# A nanobody against a bacterial sensory rhodopsin transducer

Target sequence: MNKEIGAKIWLIPDAYLPEIGDPNLPSHESTCILNVNDKPAKVKFTFYFEDRDPIESKEIIVLPERTWHVRLDKSEEILGVKLERNVPFAIKVESDVKIVVQHSRLDTRQPNLSYMTAIAWNVD

Starting nanobody (both chains are numbered sequentially): QVQLVESGGGLVQAGGSLRLSCAASGFHNNGSGDAWYRQAPGKEREWVAAITENWGWWKYADSVKGRFTISRDNAKNTVYLQMNSLKPEDTAVYYCYVQNGMDYWGQGTQVTVSA

Folding the sequences together gives this model.
Amino acid sequence: MNKEIGAKIWLIPDAYLPEIGDPNLPSHESTCILNVNDKPAKVKFTFYFEDRDPIESKEIIVLPERTWHVRLDKSEEILGVKLERNVPFAIKVESDVKIVVQHSRLDTRQPNLSYMTAIAWNVD
Amino acid sequence: QVQLVESGGGLVQAGGSLRLSCAASGFHNNGSGDAWYRQAPGKEREWVAAITENWGWWKYADSVKGRFTISRDNAKNTVYLQMNSLKPEDTAVYYCYVQNGMDYWGQGTQVTVSA
Repeated sequence: MNKEIGAKIWLIPDAYLPEIGDPNLPSHESTCILNVNDKPAKVKFTFYFEDRDPIESKEIIVLPERTWHVRLDKSEEILGVKLERNVPFAIKVESDVKIVVQHSRLDTRQPNLSYMTAIAWNVD
Repeated sequence: QVQLVESGGGLVQAGGSLRLSCAASGFHNNGSGDAWYRQAPGKEREWVAAITENWGWWKYADSVKGRFTISRDNAKNTVYLQMNSLKPEDTAVYYCYVQNGMDYWGQGTQVTVSA
């Protein structure tokens, strides 16, 4: 019997879009979604802030056996939600099919660059 | 300006065949997936088939396996859905979907399969 792999709810407590930095390689964050299952995943983001109510995204699709590295500096185009630079936030990612979520940030405000990545926290 | 234009829909008797086309313009379709969805009146849009441009990967919903074939002509930036052995339950508006850093949907083409 095939077992669905991943989880349907993922939490990223620390998200942040740094200032652009290098205009030829702008600072950004990616929420990376992997769908290893045989069905498309309908995925929704909820963004949480220190000083205002949460904002829900429009739904996106990650096709079967595919990945989408969602650029949060392009969130208005992709998710229908404008995210401000220099504002800390957190993310909940929900899916109707089990997925795996990783988060990464590139910070180009300094010439040596900073890059970080973490697997999101899953909830079965 | 990004456009996806479906064609090839129509009325066909059960057991017949149709070939749908989705021509894409206004963007370069690289490294993403193409798919067909369908929606019958009053029902949710459902996935039918998917293909990737890069390495010949195909996946089908169980309801259409063995009857439908998805393909792509990269030179024409066009995705096809060959539908054979059509059944009345295949009646729906068929939409093409392209993911290329963003999601894009066509306007849909009607397929009607009579008993």

All structures and effects on binding described here are computed, not measured.

## The binder loops facing target I61, L63 and W68

Trial 1 makes two swaps in CDR3, Y97H/D103W. With these installed, the nanobody is predicted to be a far poorer binder than the starting design. At the start, binder Y97 rests against I61 on a target strand, and binder D103 forms a salt bridge with target K58. The variant has no reliable pose, so its contacts cannot be read. Histidine offers a smaller, more polar ring, while tryptophan adds bulk and removes the charge, and either could be responsible. The starting sequence remains the working design.

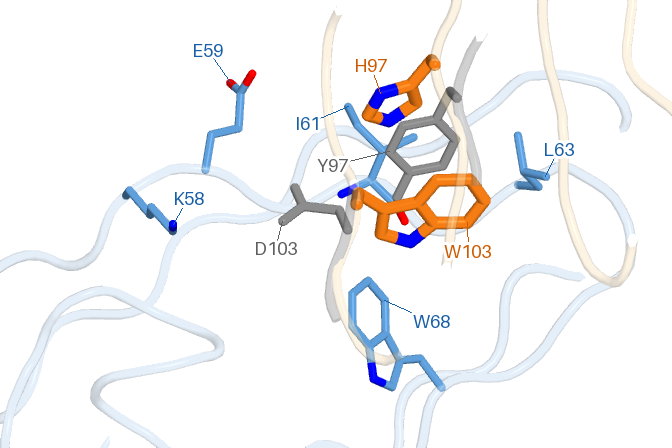
Y97H/D103W near target K58, I61 and W68, with old side chains in gray, new ones in orange and target residues in blue. Throughout, dashed lines are the polar contacts of just the one model drawn; a bond that most other predictions lack is treated as absent in the text.

Trial 2 models A35L/G101F, which appears to impair binding. In the working design, A35 in CDR1 only grazes target L63, and G101 in CDR3 has marginal contact with target W68 and I78. Larger hydrophobic side chains might fill such gaps, but the model cannot place this variant with confidence. Crowding at one site or both is a possible cause, and the pair is dropped.

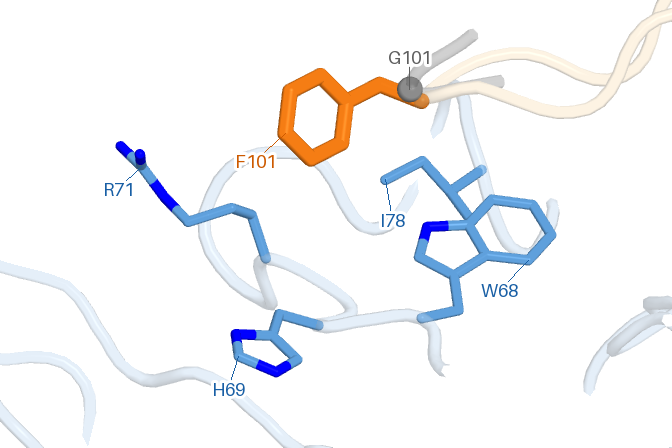
G101F, laid onto the earlier design's pose, near target W68, H69, R71 and I78.

Trial 3 is T52Y/Q99R, and the prediction places it below the working design. Binder T52, in CDR2, lies against target R66 and hydrogen bonds to it, while binder Q99, in CDR3, leans on target W68. Both replacements are larger, and arginine adds a positive charge. No dependable pose emerges, and this trial cannot say which swap costs more. Neither is kept.

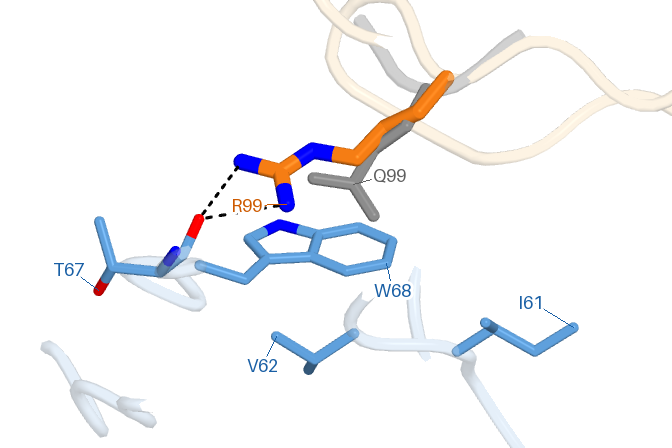
Q99R beside target I61, V62, T67 and W68.

In trial 4, the G33D/G101L form is predicted to perform on a par with the working design. Binder G33, in CDR1, only brushes target L63, whereas D33 packs against it and forms a salt bridge with target R66. Binder L101 stays as loosely engaged with target W68 and I78 as the glycine, and binder Q99 gains a hydrogen bond to the backbone of target I61. The added contacts bring no net benefit, perhaps because stripping water from the aspartate offsets its salt bridge. The working design stays as it is.

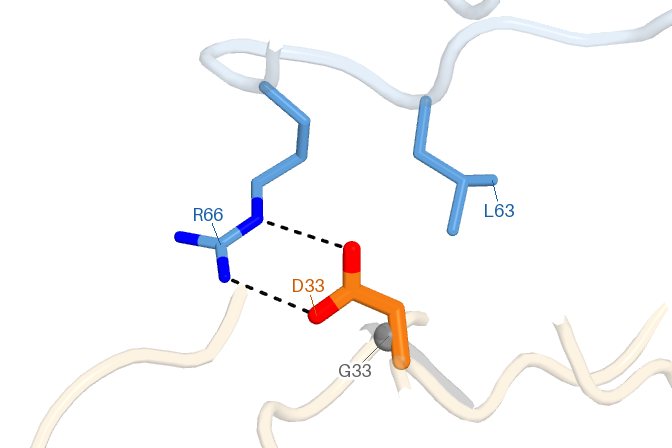
G33D next to target L63 and R66.

Trial 5 grafts Y97E/D103N onto the working design and loosens its predicted grip on the target. Glutamate puts a charge where the binder's tyrosine ring covers hydrophobic target I61, and asparagine cannot keep the salt bridge to target K58. With no trustworthy pose, both explanations remain inferences. The swaps are discarded.

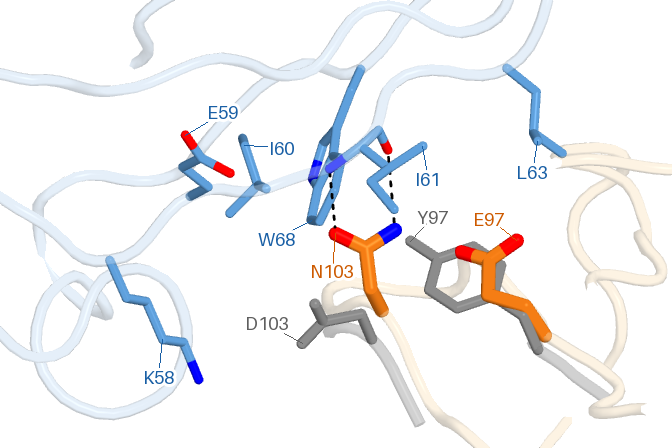
Y97E/D103N near target K58 to I61, L63 and W68.

Trial 6 tests G101I alone, and it is expected to lower affinity. The binder's glycine makes little contact with target W68 and I78, so the swap has little direct interaction to disrupt, yet the pose becomes uncertain. Leucine is tolerated here alongside G33D, which argues against size alone. Isoleucine branches close to the backbone and may restrict the shape of the loop. Glycine stays.

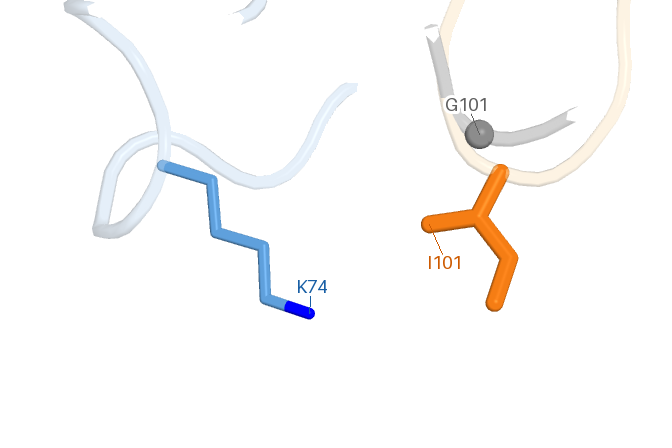
G101I with target K74.

Trial 7 installs D34E/A35V in CDR1, and the result is predicted to be an inferior binder. Both original residues sit just within reach of target L63. The swaps enlarge them modestly without changing their chemical character, but the model finds no convincing placement. Together with trial 2, this suggests limited room at binder position 35, although neither trial isolates that position. Both swaps are left out.

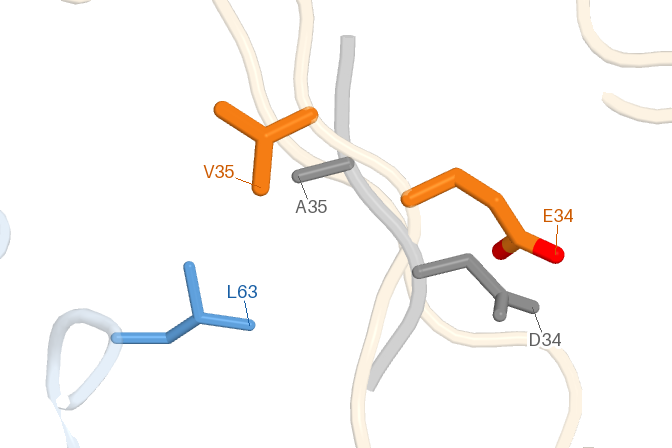
D34E/A35V beside target L63.

## The target strand around I60 and I61

Trial 8 models M102A/D103Q in CDR3, which appears to enhance binding. Binder M102 packs against E77 and I78 in a target helix, and the shorter A102 keeps only the E77 contact. Binder position 103 gives up its salt bridge with target K58. In exchange, Q103 hydrogen bonds to the backbone of target E59 and I61 and lies against target I60 and W68.

Glutamine reaches further than aspartate or asparagine, and its amide can both donate and accept hydrogen bonds, which suits an exposed strand edge. That is a plausible source of the gain, though the smaller residue at 102 may also contribute. The pair is carried into the working design.

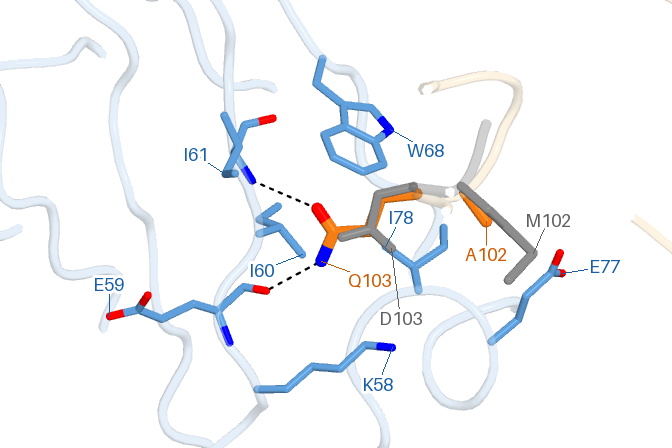
M102A/D103Q among target K58 to I61, W68, E77 and I78.

Trial 9 is A50N/Y97D, and the prediction puts it far below the working design. Binder A50, in CDR2, has only a faint contact with target L63. Binder Y97 now both covers target I61 and hydrogen bonds to its backbone. The swaps put polar groups beside two hydrophobic target residues, and no reliable pose results. Every variant lacking Y97 has fared worse, which suggests that the tyrosine matters, but each carries a second swap. A50 and Y97 are retained.

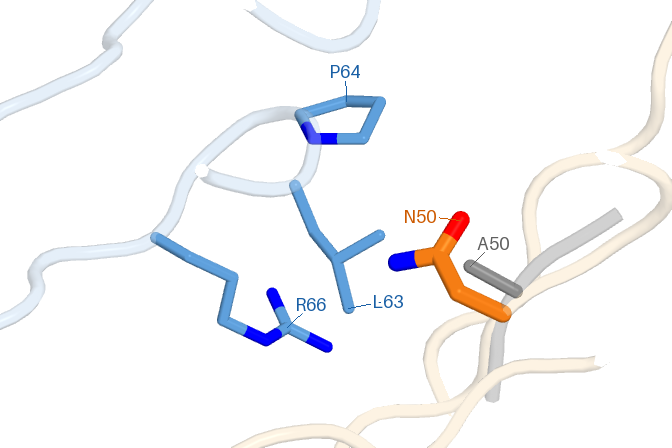
A50N near target L63, P64 and R66.

## CDR3 beside target W68 and K74

In trial 10, the G101E form is predicted to perform about as well as the working design. Where the binder's glycine only skims target W68 and I78, glutamate reaches target K74 and forms a salt bridge. It also comes close to the like charge of target E77, so attraction and repulsion may cancel. Elsewhere, binder K59 gains packing against target D38 and P64. The swap is not adopted.

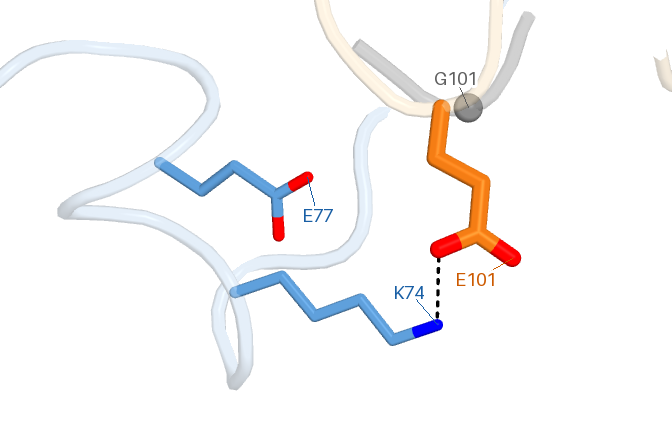
G101E with target K74 and E77.

Trial 11 grafts T52S/G101K onto the working design and leaves its predicted grip essentially unchanged. Binder S52 loses the threonine's hydrogen bond to target R66, and K101 engages target W68 and I78 no more than glycine does.

Other contacts shift in both directions. Binder A35 settles against target L63, and binder Q99 gains hydrogen bonds with target L63 and R66. Binder W47 loses its contact with target P64, and binder K59 loses its packing and salt bridge with target E65. These changes may balance out, and neither swap is kept.

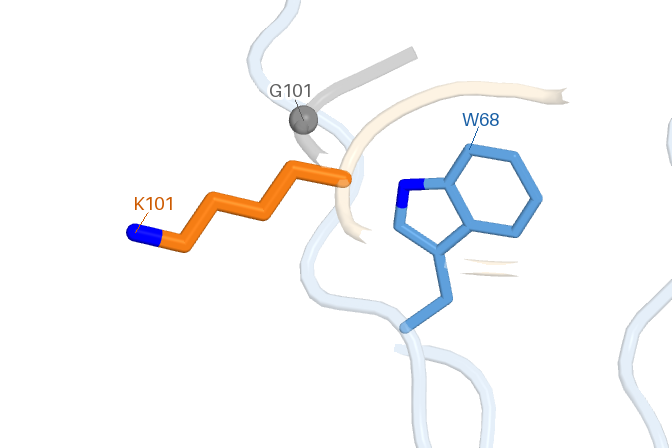
G101K near target W68.

Trial 12 tests Q99R alone, and it is expected to raise affinity. Like the glutamine, binder R99 lies against target W68, and it adds a hydrogen bond to the backbone of target T67. Arginine's long chain and flat, charged end are well suited to an aromatic neighbor. The same swap is part of the poorer variant in trial 3, which casts suspicion on T52Y, although the background has also changed since then. Q99R joins the working design.

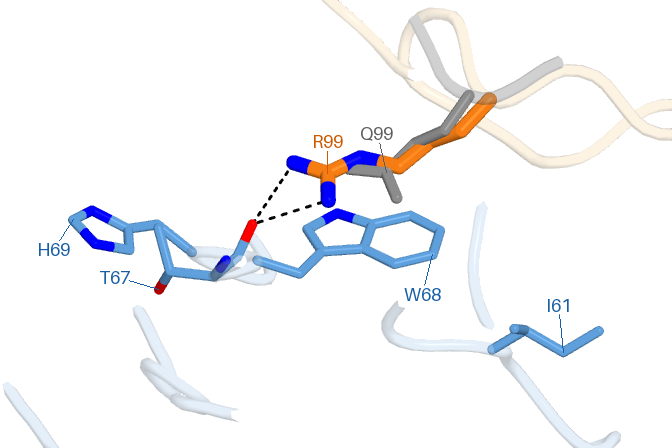
Q99R among target I61, T67, W68 and H69.

Trial 13 returns to G101E, now with R99 present. With it installed, the nanobody is predicted to be a superior binder. Binder E101 again replaces a marginal glycine contact with a salt bridge to target K74, this time without the close approach to target E77. Binder R99 loses its hydrogen bond to target T67, so that bond appears dispensable.

The only sequence difference from trial 10 is R99, which may reposition the loop or offset the glutamate's charge. A swap that is neutral in one background can therefore be worth retesting in another. G101E is carried forward.

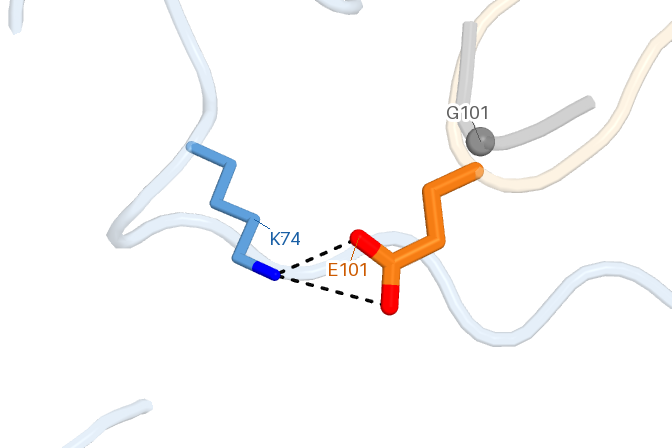
G101E facing target K74.

## The target segment from L63 to W68

Trial 14 models W57A in CDR2, which appears to weaken binding. Binder W57 spreads over target P64 and R66 and hydrogen bonds to target E65, while alanine makes no lasting contact. Target L63 also trades its contact with binder A50 for one with binder Y97. The likely cost is the loss of the indole, which supplies both a broad surface and a hydrogen bond donor. W57 stays.

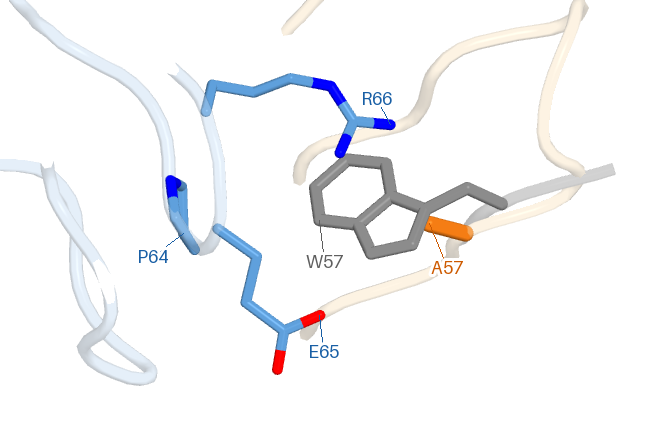
W57A beside target P64, E65 and R66.

Trial 15 is R99S, and the prediction places it far below the working design. Binder R99 rests on target W68, which serine can hardly reach, and binder T52 also loses its packing against target R66. Glutamine and arginine both cover the tryptophan, so reach seems important at this position. Serine also removes any charge balance with binder E101. The arginine is kept.

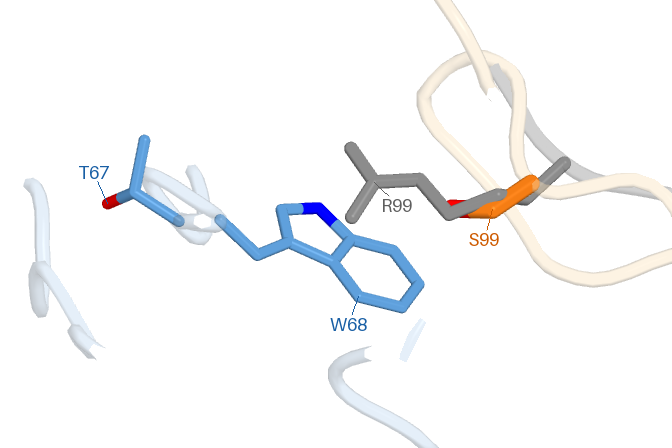
R99S near target T67 and W68.

In trial 16, the G31I/T52Y form is predicted to perform worse than the working design. Binder position 31, in CDR1, makes no persistent target contact as either residue. Binder Y52 still packs against target R66 but loses the threonine's hydrogen bond. Binder R99 regains its bond to the target T67 backbone, and target L63 again shifts from binder A50 to Y97.

Serine at 52 also lacks the R66 bond, yet that variant holds level in trial 11. Tyrosine's bulk, or an effect of I31 on its own loop, may therefore matter more than the missing bond. The pair is set aside.

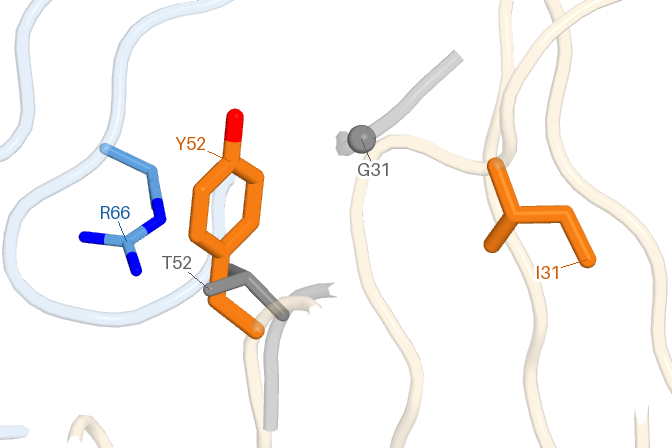
G31I/T52Y with target R66.

Trial 17 grafts G33A/E53F onto the working design and improves its predicted grip. Binder A33 lightly touches target R66 as well as L63, which the glycine already grazes. Binder position 53, in CDR2, has no stable target contact before or after. Binder A35 takes over from A50 against target L63, while binder T52 loses packing on target R66 and binder W57 loses it on target P64.

These contacts do not explain the gain. Alanine could stiffen CDR1, or removing the glutamate could alter local charge, but neither swap is tested alone. Both are kept.

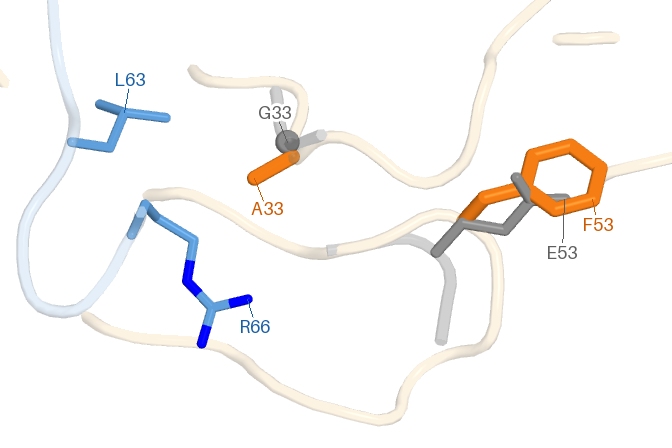
G33A/E53F with target L63 and R66.

## The whole interface

The best design overall is the one from trial 17, carrying G33A/E53F/Q99R/G101E/M102A/D103Q. It is predicted to bind far better than the starting nanobody, and its interface is modeled with confidence.

Final sequence: QVQLVESGGGLVQAGGSLRLSCAASGFHNNGSADAWYRQAPGKEREWVAAITFNWGWWKYADSVKGRFTISRDNAKNTVYLQMNSLKPEDTAVYYCYVRNEAQYWGQGTQVTVSA

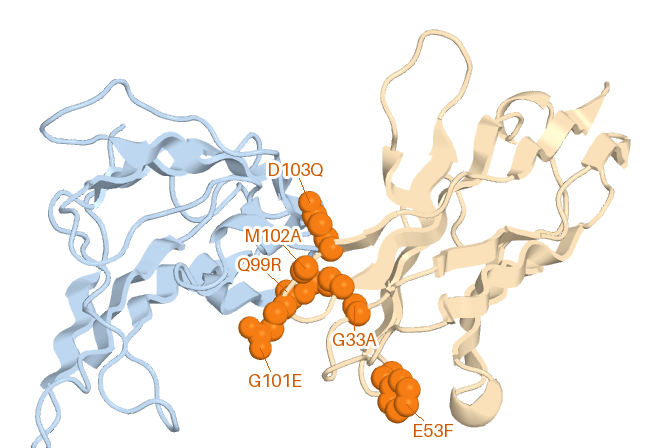
The final complex, with the target in pale blue, the binder in pale orange and side chains that differ from the start as orange spheres.

The predictions favor an aromatic cover over target I61, supplied by binder Y37, Y97 and W105, with binder W47 against target P40 and P64. Of these, only position 97 is varied. Along the same target strand, they favor a long, neutral amide at binder 103 to bond with the backbone of E59 and I61, paired with a small residue at 102.

Target W68 is best served by a long side chain at binder 99, preferably arginine. With that in place, glutamate at binder 101 pairs usefully with target K74. Target E65 and R66 favor tryptophan at binder 57. Salt bridges from binder K59 to target E65 and from binder E44 to target K42 complete the modeled interface, though neither binder residue is tested.

Single swaps argue against a short side chain at binder 99, alanine at 57 and isoleucine at 101. Paired swaps suggest, less firmly, avoiding histidine or acidic residues at 97, tyrosine at 52, and larger side chains at 35 and 50, where the predictions favor keeping alanine beside target L63.